# Tuning a nanobody against an Sm domain-containing protein

The starting design is a nanobody modelled with all three of its CDR loops against the target, an Sm domain-containing protein from the yeast family Debaryomycetaceae. Every structure and effect described here is a prediction, and none rests on a binding measurement.

Target sequence: MTGLSPESLISAQMHVTITDCRNFDGILTAIDPFGNLLLSETYEISKDKFDDSKVHQRKIGLVSIPRSTIKSIKVDKRTHERIFKS

Starting nanobody: QVQLQESGGGLVQPGGSLRLSCAASGFTSVFDIVGWFRQAPGKEREFVAASPWLVEASNYADSVKGRFTISTDNAKNTVYLQMNSLNSGDTAVYYCAAMPFSRKGYRSPAAYDYWGQGTQVTVSS

Structure prediction before any mutation:
Amino acid sequence: MTGLSPESLISAQMHVTITDCRNFDGILTAIDPFGNLLLSETYEISKDKFDDSKVHQRKIGLVSIPRSTIKSIKVDKRTHERIFKS
Amino acid sequence: QVQLQESGGGLVQPGGSLRLSCAASGFTSVFDIVGWFRQAPGKEREFVAASPWLVEASNYADSVKGRFTISTDNAKNTVYLQMNSLNSGDTAVYYCAAMPFSRKGYRSPAAYDYWGQGTQVTVSS
Repeated sequence: MTGLSPESLISAQMHVTITDCRNFDGILTAIDPFGNLLLSETYEISKDKFDDSKVHQRKIGLVSIPRSTIKSIKVDKRTHERIFKS
Repeated sequence: QVQLQESGGGLVQPGGSLRLSCAASGFTSVFDIVGWFRQAPGKEREFVAASPWLVEASNYADSVKGRFTISTDNAKNTVYLQMNSLNSGDTAVYYCAAMPFSRKGYRSPAAYDYWGQGTQVTVSS
């Protein structure tokens, strides 16, 4: 009954940075057997060309992020606690 | 199959710093856990730090919190342990290890399937 699994992170908000430094904010919807992430309600986040303090969001919707392109994943405190509890 | 090999150990003076590297390959999930353990002579292997491979979420033993930082680089297939403010209690053989995300007990050596050979860290007083 107790135990941590990748499925326990389904529905978590994730900020994913990929190797070309693009950033995506989305909801983890699935993980395939090869470790690729399926995100829903996903936005690409980029900085304004003329004002580094401003960001732009482009709605992508549903996106599959190949495992090999992932540089880092940020999660909120609740999700962090779920990764390390049990 | 996962393969792990540590490097970067050596002799350092108290208060000094070292960065250990662990070349890793064969991970199947971005959430698999990588960890560092250490073993001083005559003692049991003890937990130092752990992190999922690509998630910025780490956990540390109380004795190293604030001084050590675990990190990973997916492009280089490498996990690091940055060790600062070293003292004589940090003298040990350091091991990197990996386990599937689906397991619990990330602080227990028994949960980890894969181990490196170890690298010696000696803090001279």

Residues are numbered sequentially along each chain, without an antibody scheme. In CDR1, Phe31 sits among the target's Leu9, Met14, Leu28, Ile31 and Leu37. CDR2 runs beside a target strand, where its Leu54 and Glu56 form backbone hydrogen bonds with Ile73, and continues to the helix bearing His80, Ile83 and Phe84. CDR3 reaches both that helix and the target's N-terminal segment.

All mutations are in the nanobody. Each mutant is compared with the baseline, the best design up to that point.

## Ser29Ile

Ser29 in CDR1 only grazes the target's Arg67. What happens with a hydrophobic isoleucine here?

Computed binding stays about level, and the baseline stands. Ile29 finds no lasting partner, so its extra carbon probably goes unused. The neighbouring Thr28 gains hydrogen bonds to the target's Arg67, while Phe101 loses the target's Leu4.

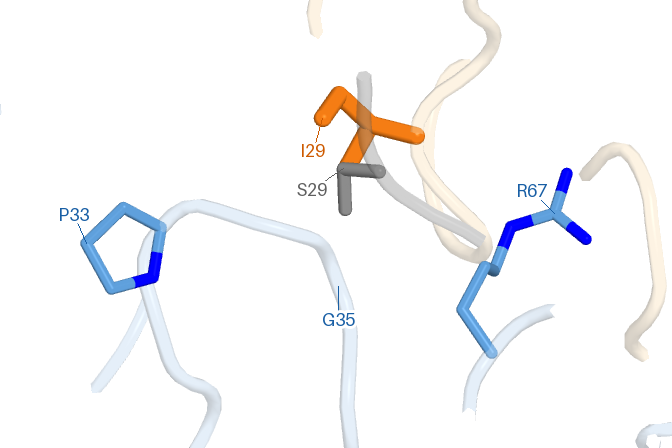
Ser29Ile near the target's Pro33, Gly35 and Arg67, with the old side chain gray, the new one orange and target residues blue. Each close-up shows one of several predicted models, with close polar atoms joined by dashes; the text goes by what most predictions agree on, which may be fewer bonds.

## Glu56Trp

Glu56 in CDR2 hydrogen-bonds to the target's Ser72, lies against Lys74 and pairs with the Ile73 backbone. How does tryptophan fare in its place?

Computed binding goes down sharply, and the mutant cannot be placed reliably on the target. A bulky ring may be a poor substitute for a flexible acid beside a hydroxyl and a positive charge.

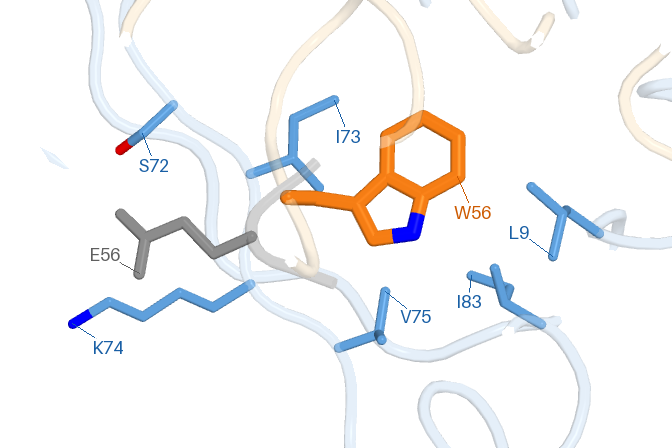
Glu56Trp beside the target's Ser72, Ile73 and Lys74.

## Phe101Trp

Phe101 in CDR3 touches the target's Leu4, Ser5, Pro6, Leu9 and Ile83. Does a larger ring change anything?

Computed binding hardly moves, so phenylalanine stays. Trp101 keeps the N-terminal contacts but gives up Ile83, and the nanobody's Lys104 reaches the target's Thr2. The site seems to accommodate either aromatic.

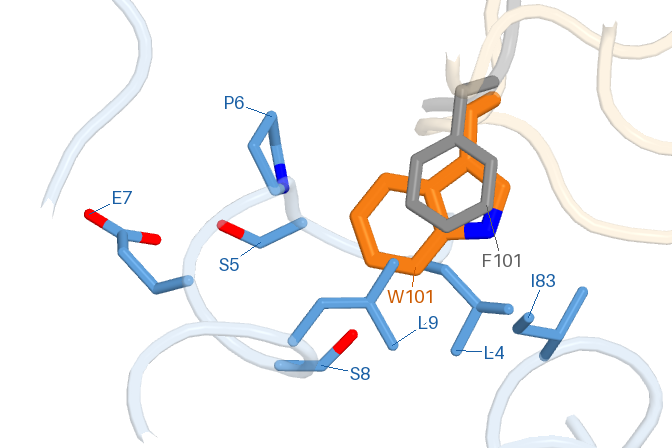
Phe101Trp with the target's Leu4, Ser5, Pro6, Leu9 and Ile83.

## Leu54Ile

Leu54 in CDR2 rests on the target's Ile70 and bonds to the Ile73 backbone. What follows from swapping it for its isomer?

Computed binding goes down, and no dependable bound arrangement emerges. Isoleucine branches right beside the main chain, which may hinder the shape needed for backbone pairing.

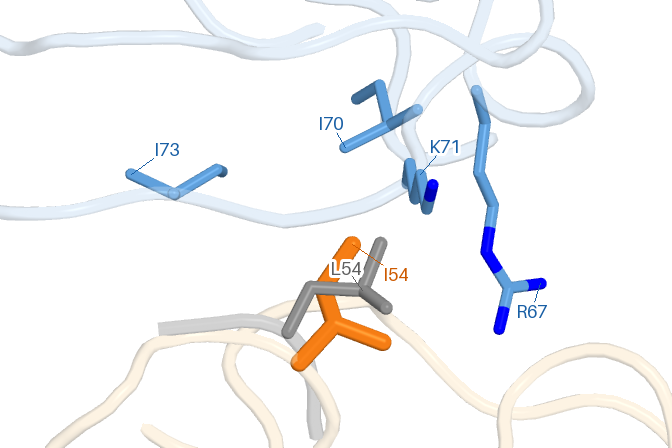
Leu54Ile near the target's Ile70 and Ile73.

## Ser102Thr

Ser102 in CDR3 just brushes the target's Leu4. What does one added methyl group do?

Computed binding goes up, and this mutant becomes the baseline. Thr102 settles against the target's Leu4 and Ser5, probably filling a small gap while keeping a hydroxyl.

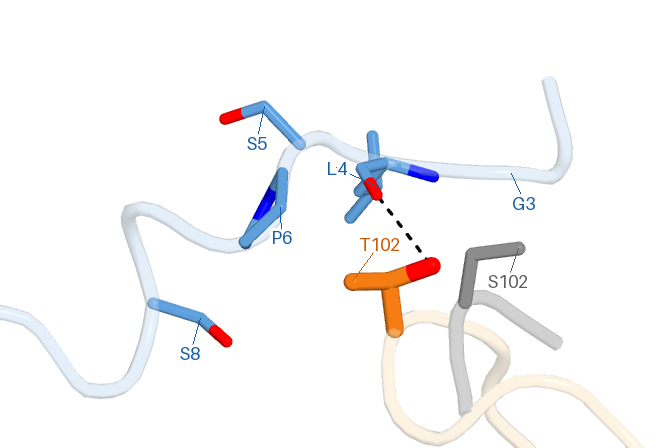
Ser102Thr alongside the target's Leu4 and Ser5.

## Val55Phe

Val55 in CDR2 meets the target's Ile73 and Val75. How does this hydrophobic spot respond to phenylalanine?

Here computed binding goes down. The ring keeps both partners and adds the target's Leu9, Met14 and Ile83, but the nanobody's Phe31 loses Leu37 and its Phe101 loses Pro6 and Leu9. The newcomer appears to crowd the rings already using this surface.

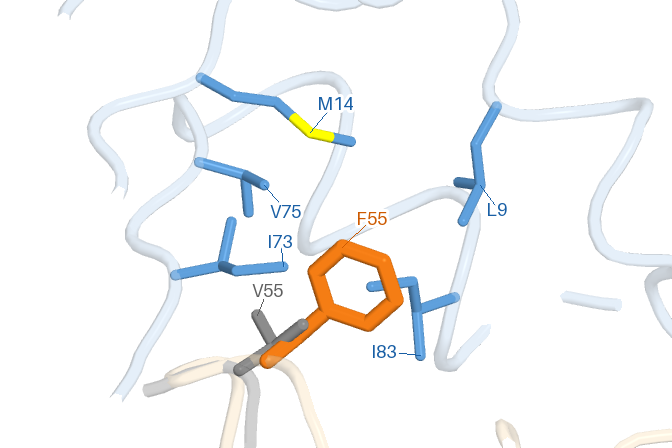
Val55Phe among the target's Leu9, Met14, Ile73, Val75 and Ile83.

## Tyr106Arg

Tyr106 in CDR3 leans on the target's Phe84. What comes of trading its ring for arginine?

Computed binding goes up by a wide margin, and Arg106 joins Thr102 in the baseline. It keeps the Phe84 contact and adds a hydrogen bond to the backbone of the target's Ile83. Arginine likely suits this spot because it can lie along a ring while offering its positive tip to a carbonyl near the helix end.

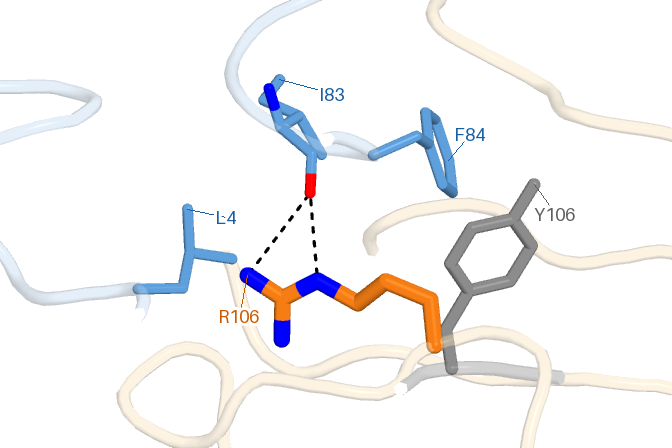
Tyr106Arg at the target's Ile83 and Phe84.

## Phe101Leu, Arg103Gly and Arg106Asn

In this baseline, Phe101 touches the target's Pro6, Leu9 and Ile31, Arg103 skims Leu4, and Arg106 holds Ile83 and Phe84. What if all three CDR3 side chains shrink?

Computed binding goes down steeply. Leu101 contacts the target's Leu4, Ser5, Pro6 and Leu9, and Gly103 forms a backbone bond with Leu4. Asn106 still meets Phe84 but lacks the bond to Ile83. That loss is a plausible cause, though the three mutations cannot be judged separately.

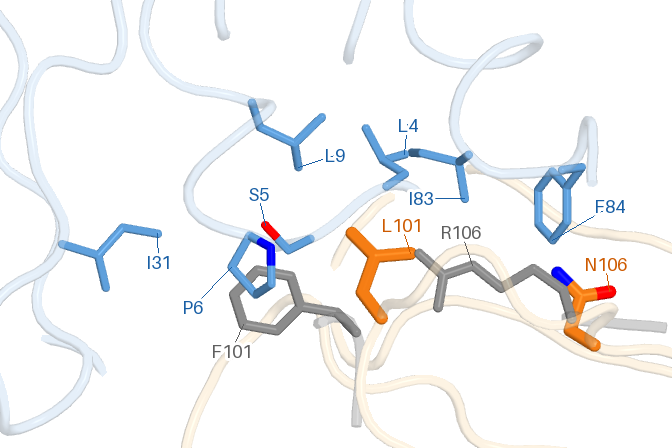
Phe101Leu and Arg106Asn with the target's Leu4, Pro6, Leu9, Ile83 and Phe84.

## Trp53Arg

Trp53 lies in CDR2 yet has no persistent contact with the target. Does arginine make a difference?

Computed binding is essentially unchanged, and the baseline keeps tryptophan. Arg53 finds no partner either, suggesting that this side chain lies outside the interface.

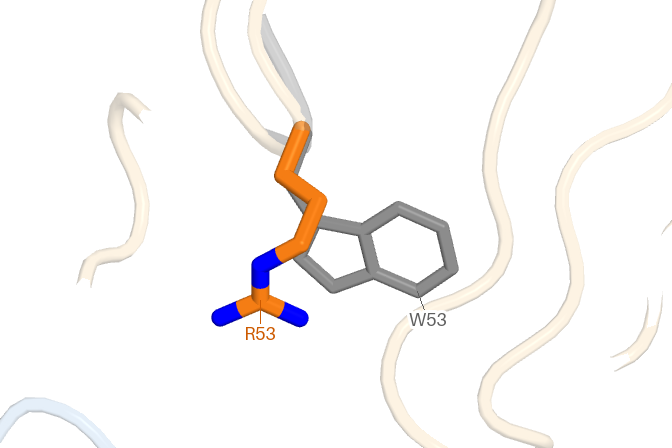
Trp53Arg, with no target residue close enough to be drawn.

## Ser29Phe

Ser29 still sits at the fringe of the target's Arg67. What would an aromatic ring do here?

With phenylalanine, computed binding goes down. Phe29 makes a backbone hydrogen bond to Arg67, but the nanobody's Phe27 and Thr28 lose theirs. CDR1 may shift to house the ring, at a cost that gains elsewhere do not repay.

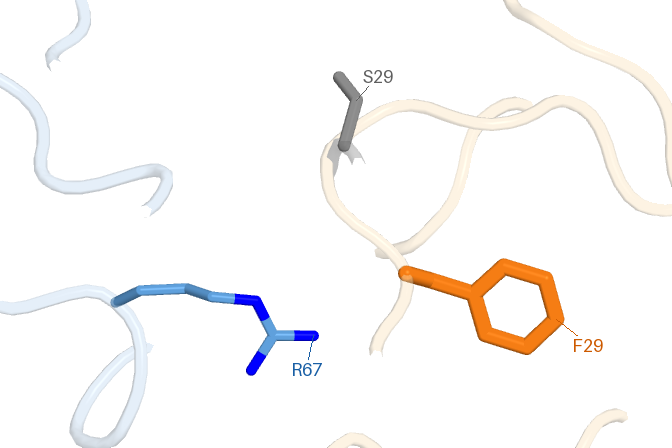
Ser29Phe by the target's Arg67, with the old binder laid onto the new pose.

## Val30Tyr

Val30 in CDR1 now rests against the target's Ile70. How is the larger tyrosine received?

Computed binding goes a long way down. Tyr30 lies against the target's Arg67 instead, the nanobody's Phe27 and Thr28 lose their backbone bonds to that arginine, and Phe31 parts from the target's Met14. The added bulk probably displaces the loop.

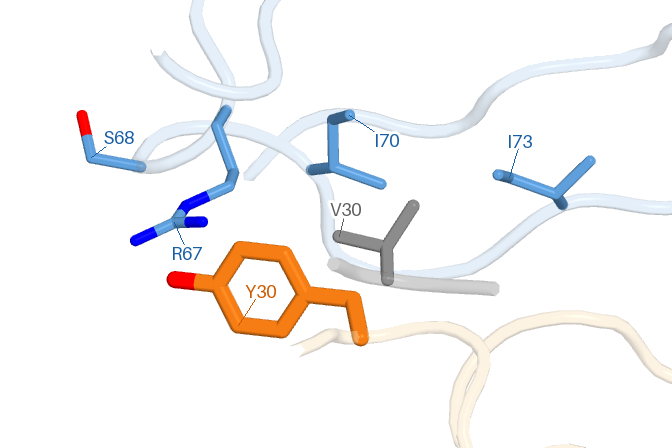
Val30Tyr near the target's Arg67 and Ile70.

## Val55Leu

Val55 remains against the target's Ile73 and Val75. What about leucine, just one carbon larger?

Down goes computed binding, and by a lot. Leu55 has the same partners, and the nanobody's Phe27 loses its bond to the target's Arg67 while Val30 and Glu56 gain contacts. These shifts do not explain so large a drop. One possibility is that valine's branch near the backbone helps hold a strand-like shape.

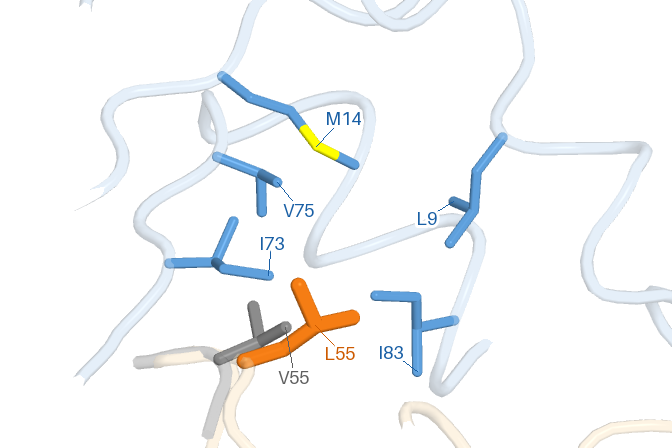
Val55Leu beside the target's Ile73 and Val75.

## Ser29Leu

Ser29 makes only its glancing contact with the target's Arg67. Where does leucine take the design?

Computed binding goes down heavily, leaving no trustworthy model of the complex. Isoleucine was tolerated on an earlier baseline, so hydrophobicity alone is an unlikely explanation, and the cause remains unclear.

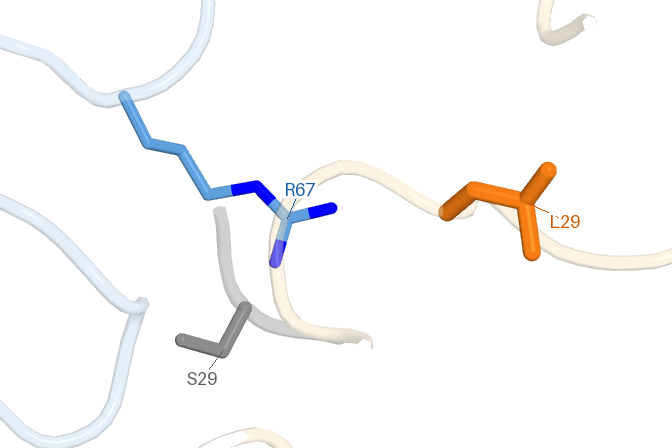
Ser29Leu near the target's Arg67, with the mutant laid onto the earlier design's pose.

## Ile33Asp, Glu56Asp and Ser58Gly

Ile33 in CDR1 lightly touches the target's Ile83. In CDR2, Glu56 meets the target's Ile73 backbone and Lys74, and the backbone of Ser58 bonds to His80. What do two aspartates and a glycine bring?

They send computed binding far down, and the mutant's position on the target is uncertain. A charge near hydrophobic surface, a shorter acid or a looser backbone could each contribute.

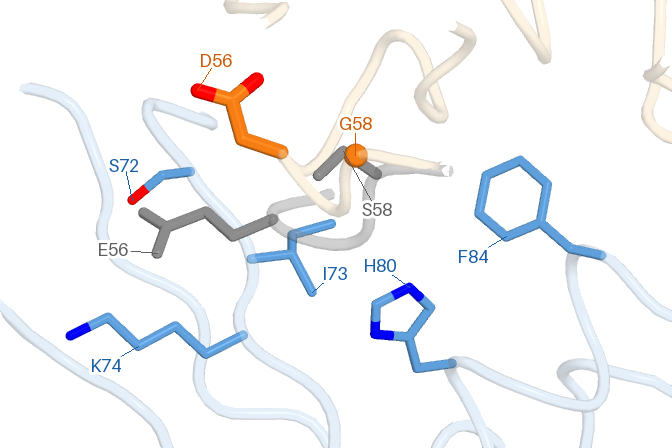
Glu56Asp and Ser58Gly near the target's Ile73, Lys74 and His80, with the mutant laid onto the earlier design's pose.

## Thr28Gln, Ala50Met and Arg106Trp

Thr28 in CDR1 bonds through its backbone to the target's Arg67, Ala50 in CDR2 grazes Phe84, and Arg106 engages Ile83 and Phe84. What happens when all three grow?

Computed binding goes down greatly. Gln28 keeps its bond, Met50 meets Phe84, and Trp106 touches Phe84 and Ser86. However, position 106 no longer bonds to Ile83, and the nanobody's Pro52 and Ser58 lose Ile83 and His80 respectively. Crowding at the helix may be responsible, but no single mutation can be blamed.

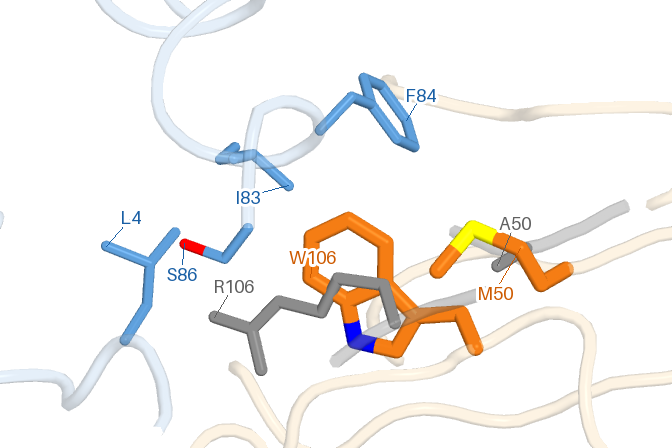
Arg106Trp and Ala50Met around the target's Ile83, Phe84 and Ser86.

## Leu54Asn, Val55Ile and Arg103Gly

Leu54 meets the target's Ile70 and Ile73 backbone, Val55 meets Ile73 and Val75, and Arg103 only skims Leu4. How do asparagine, isoleucine and glycine do together?

Computed binding goes up, and all three enter the baseline. Asn54 preserves leucine's contacts, Ile55 adds the target's Ile83, and Gly103 has no lasting partner. In CDR1, Ser29 replaces Phe27 in bonding to the target's Arg67, and Val30 gains Gly35 and Arg67. Isoleucine may help by extending valine while keeping its branch, although the credit belongs to the set.

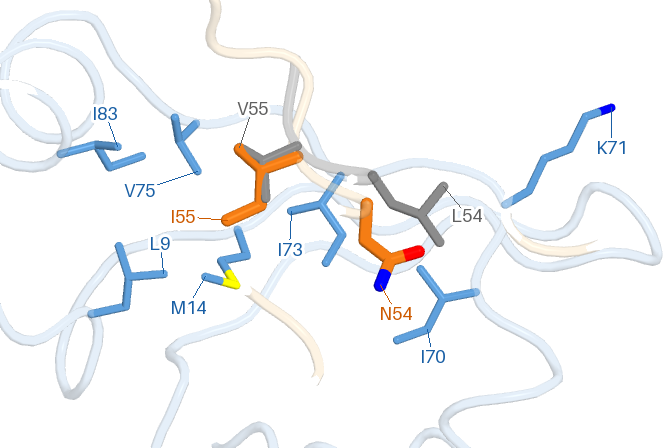
Val55Ile and Leu54Asn with the target's Ile70, Ile73, Val75 and Ile83.

## The resulting nanobody

The best design carries Leu54Asn, Val55Ile, Ser102Thr, Arg103Gly and Tyr106Arg. Its computed binding is far above that of the start, and its interface is predicted with confidence.

Final nanobody: QVQLQESGGGLVQPGGSLRLSCAASGFTSVFDIVGWFRQAPGKEREFVAASPWNIEASNYADSVKGRFTISTDNAKNTVYLQMNSLNSGDTAVYYCAAMPFTGKGRRSPAAYDYWGQGTQVTVSS

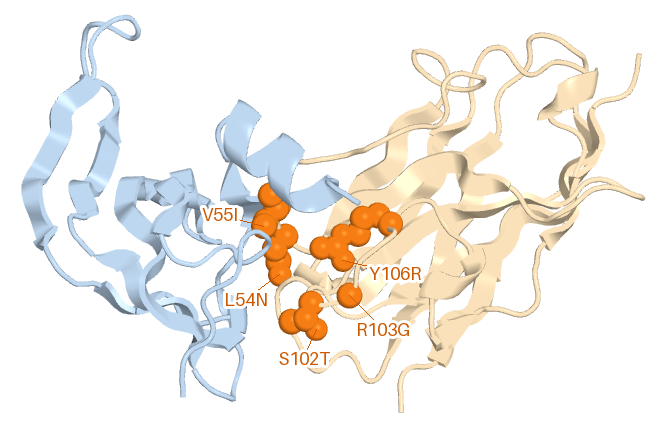
The final complex, with the target pale blue, the nanobody pale orange and side chains that differ from the start as orange spheres.

## What this target wants from a binder

The predictions favor a nanobody that covers the hydrophobic patch around the target's Leu9, Met14, Ile31 and Leu37 with Phe31, supported by an aromatic at 101. Nanobody positions 54 and 56 should pair with the target's Ile73 backbone, using leucine or asparagine at 54 and glutamate at 56. Between them, position 55 does best with valine or, in the combination tested, isoleucine.

The clearest gain comes from arginine at nanobody position 106, which reaches both the target's Phe84 ring and its Ile83 backbone. Threonine at 102 also helps, although its contacts do not persist in the final model. That model shows a salt bridge from the nanobody's Lys104 to the target's Glu7, whose value is untested.

The predictions argue against phenylalanine or leucine at nanobody positions 29 and 55, tyrosine at 30, isoleucine at 54 and tryptophan at 56. They favor modest side chains in these places, since a residue that touches more of the target can still cost its neighbours their hold.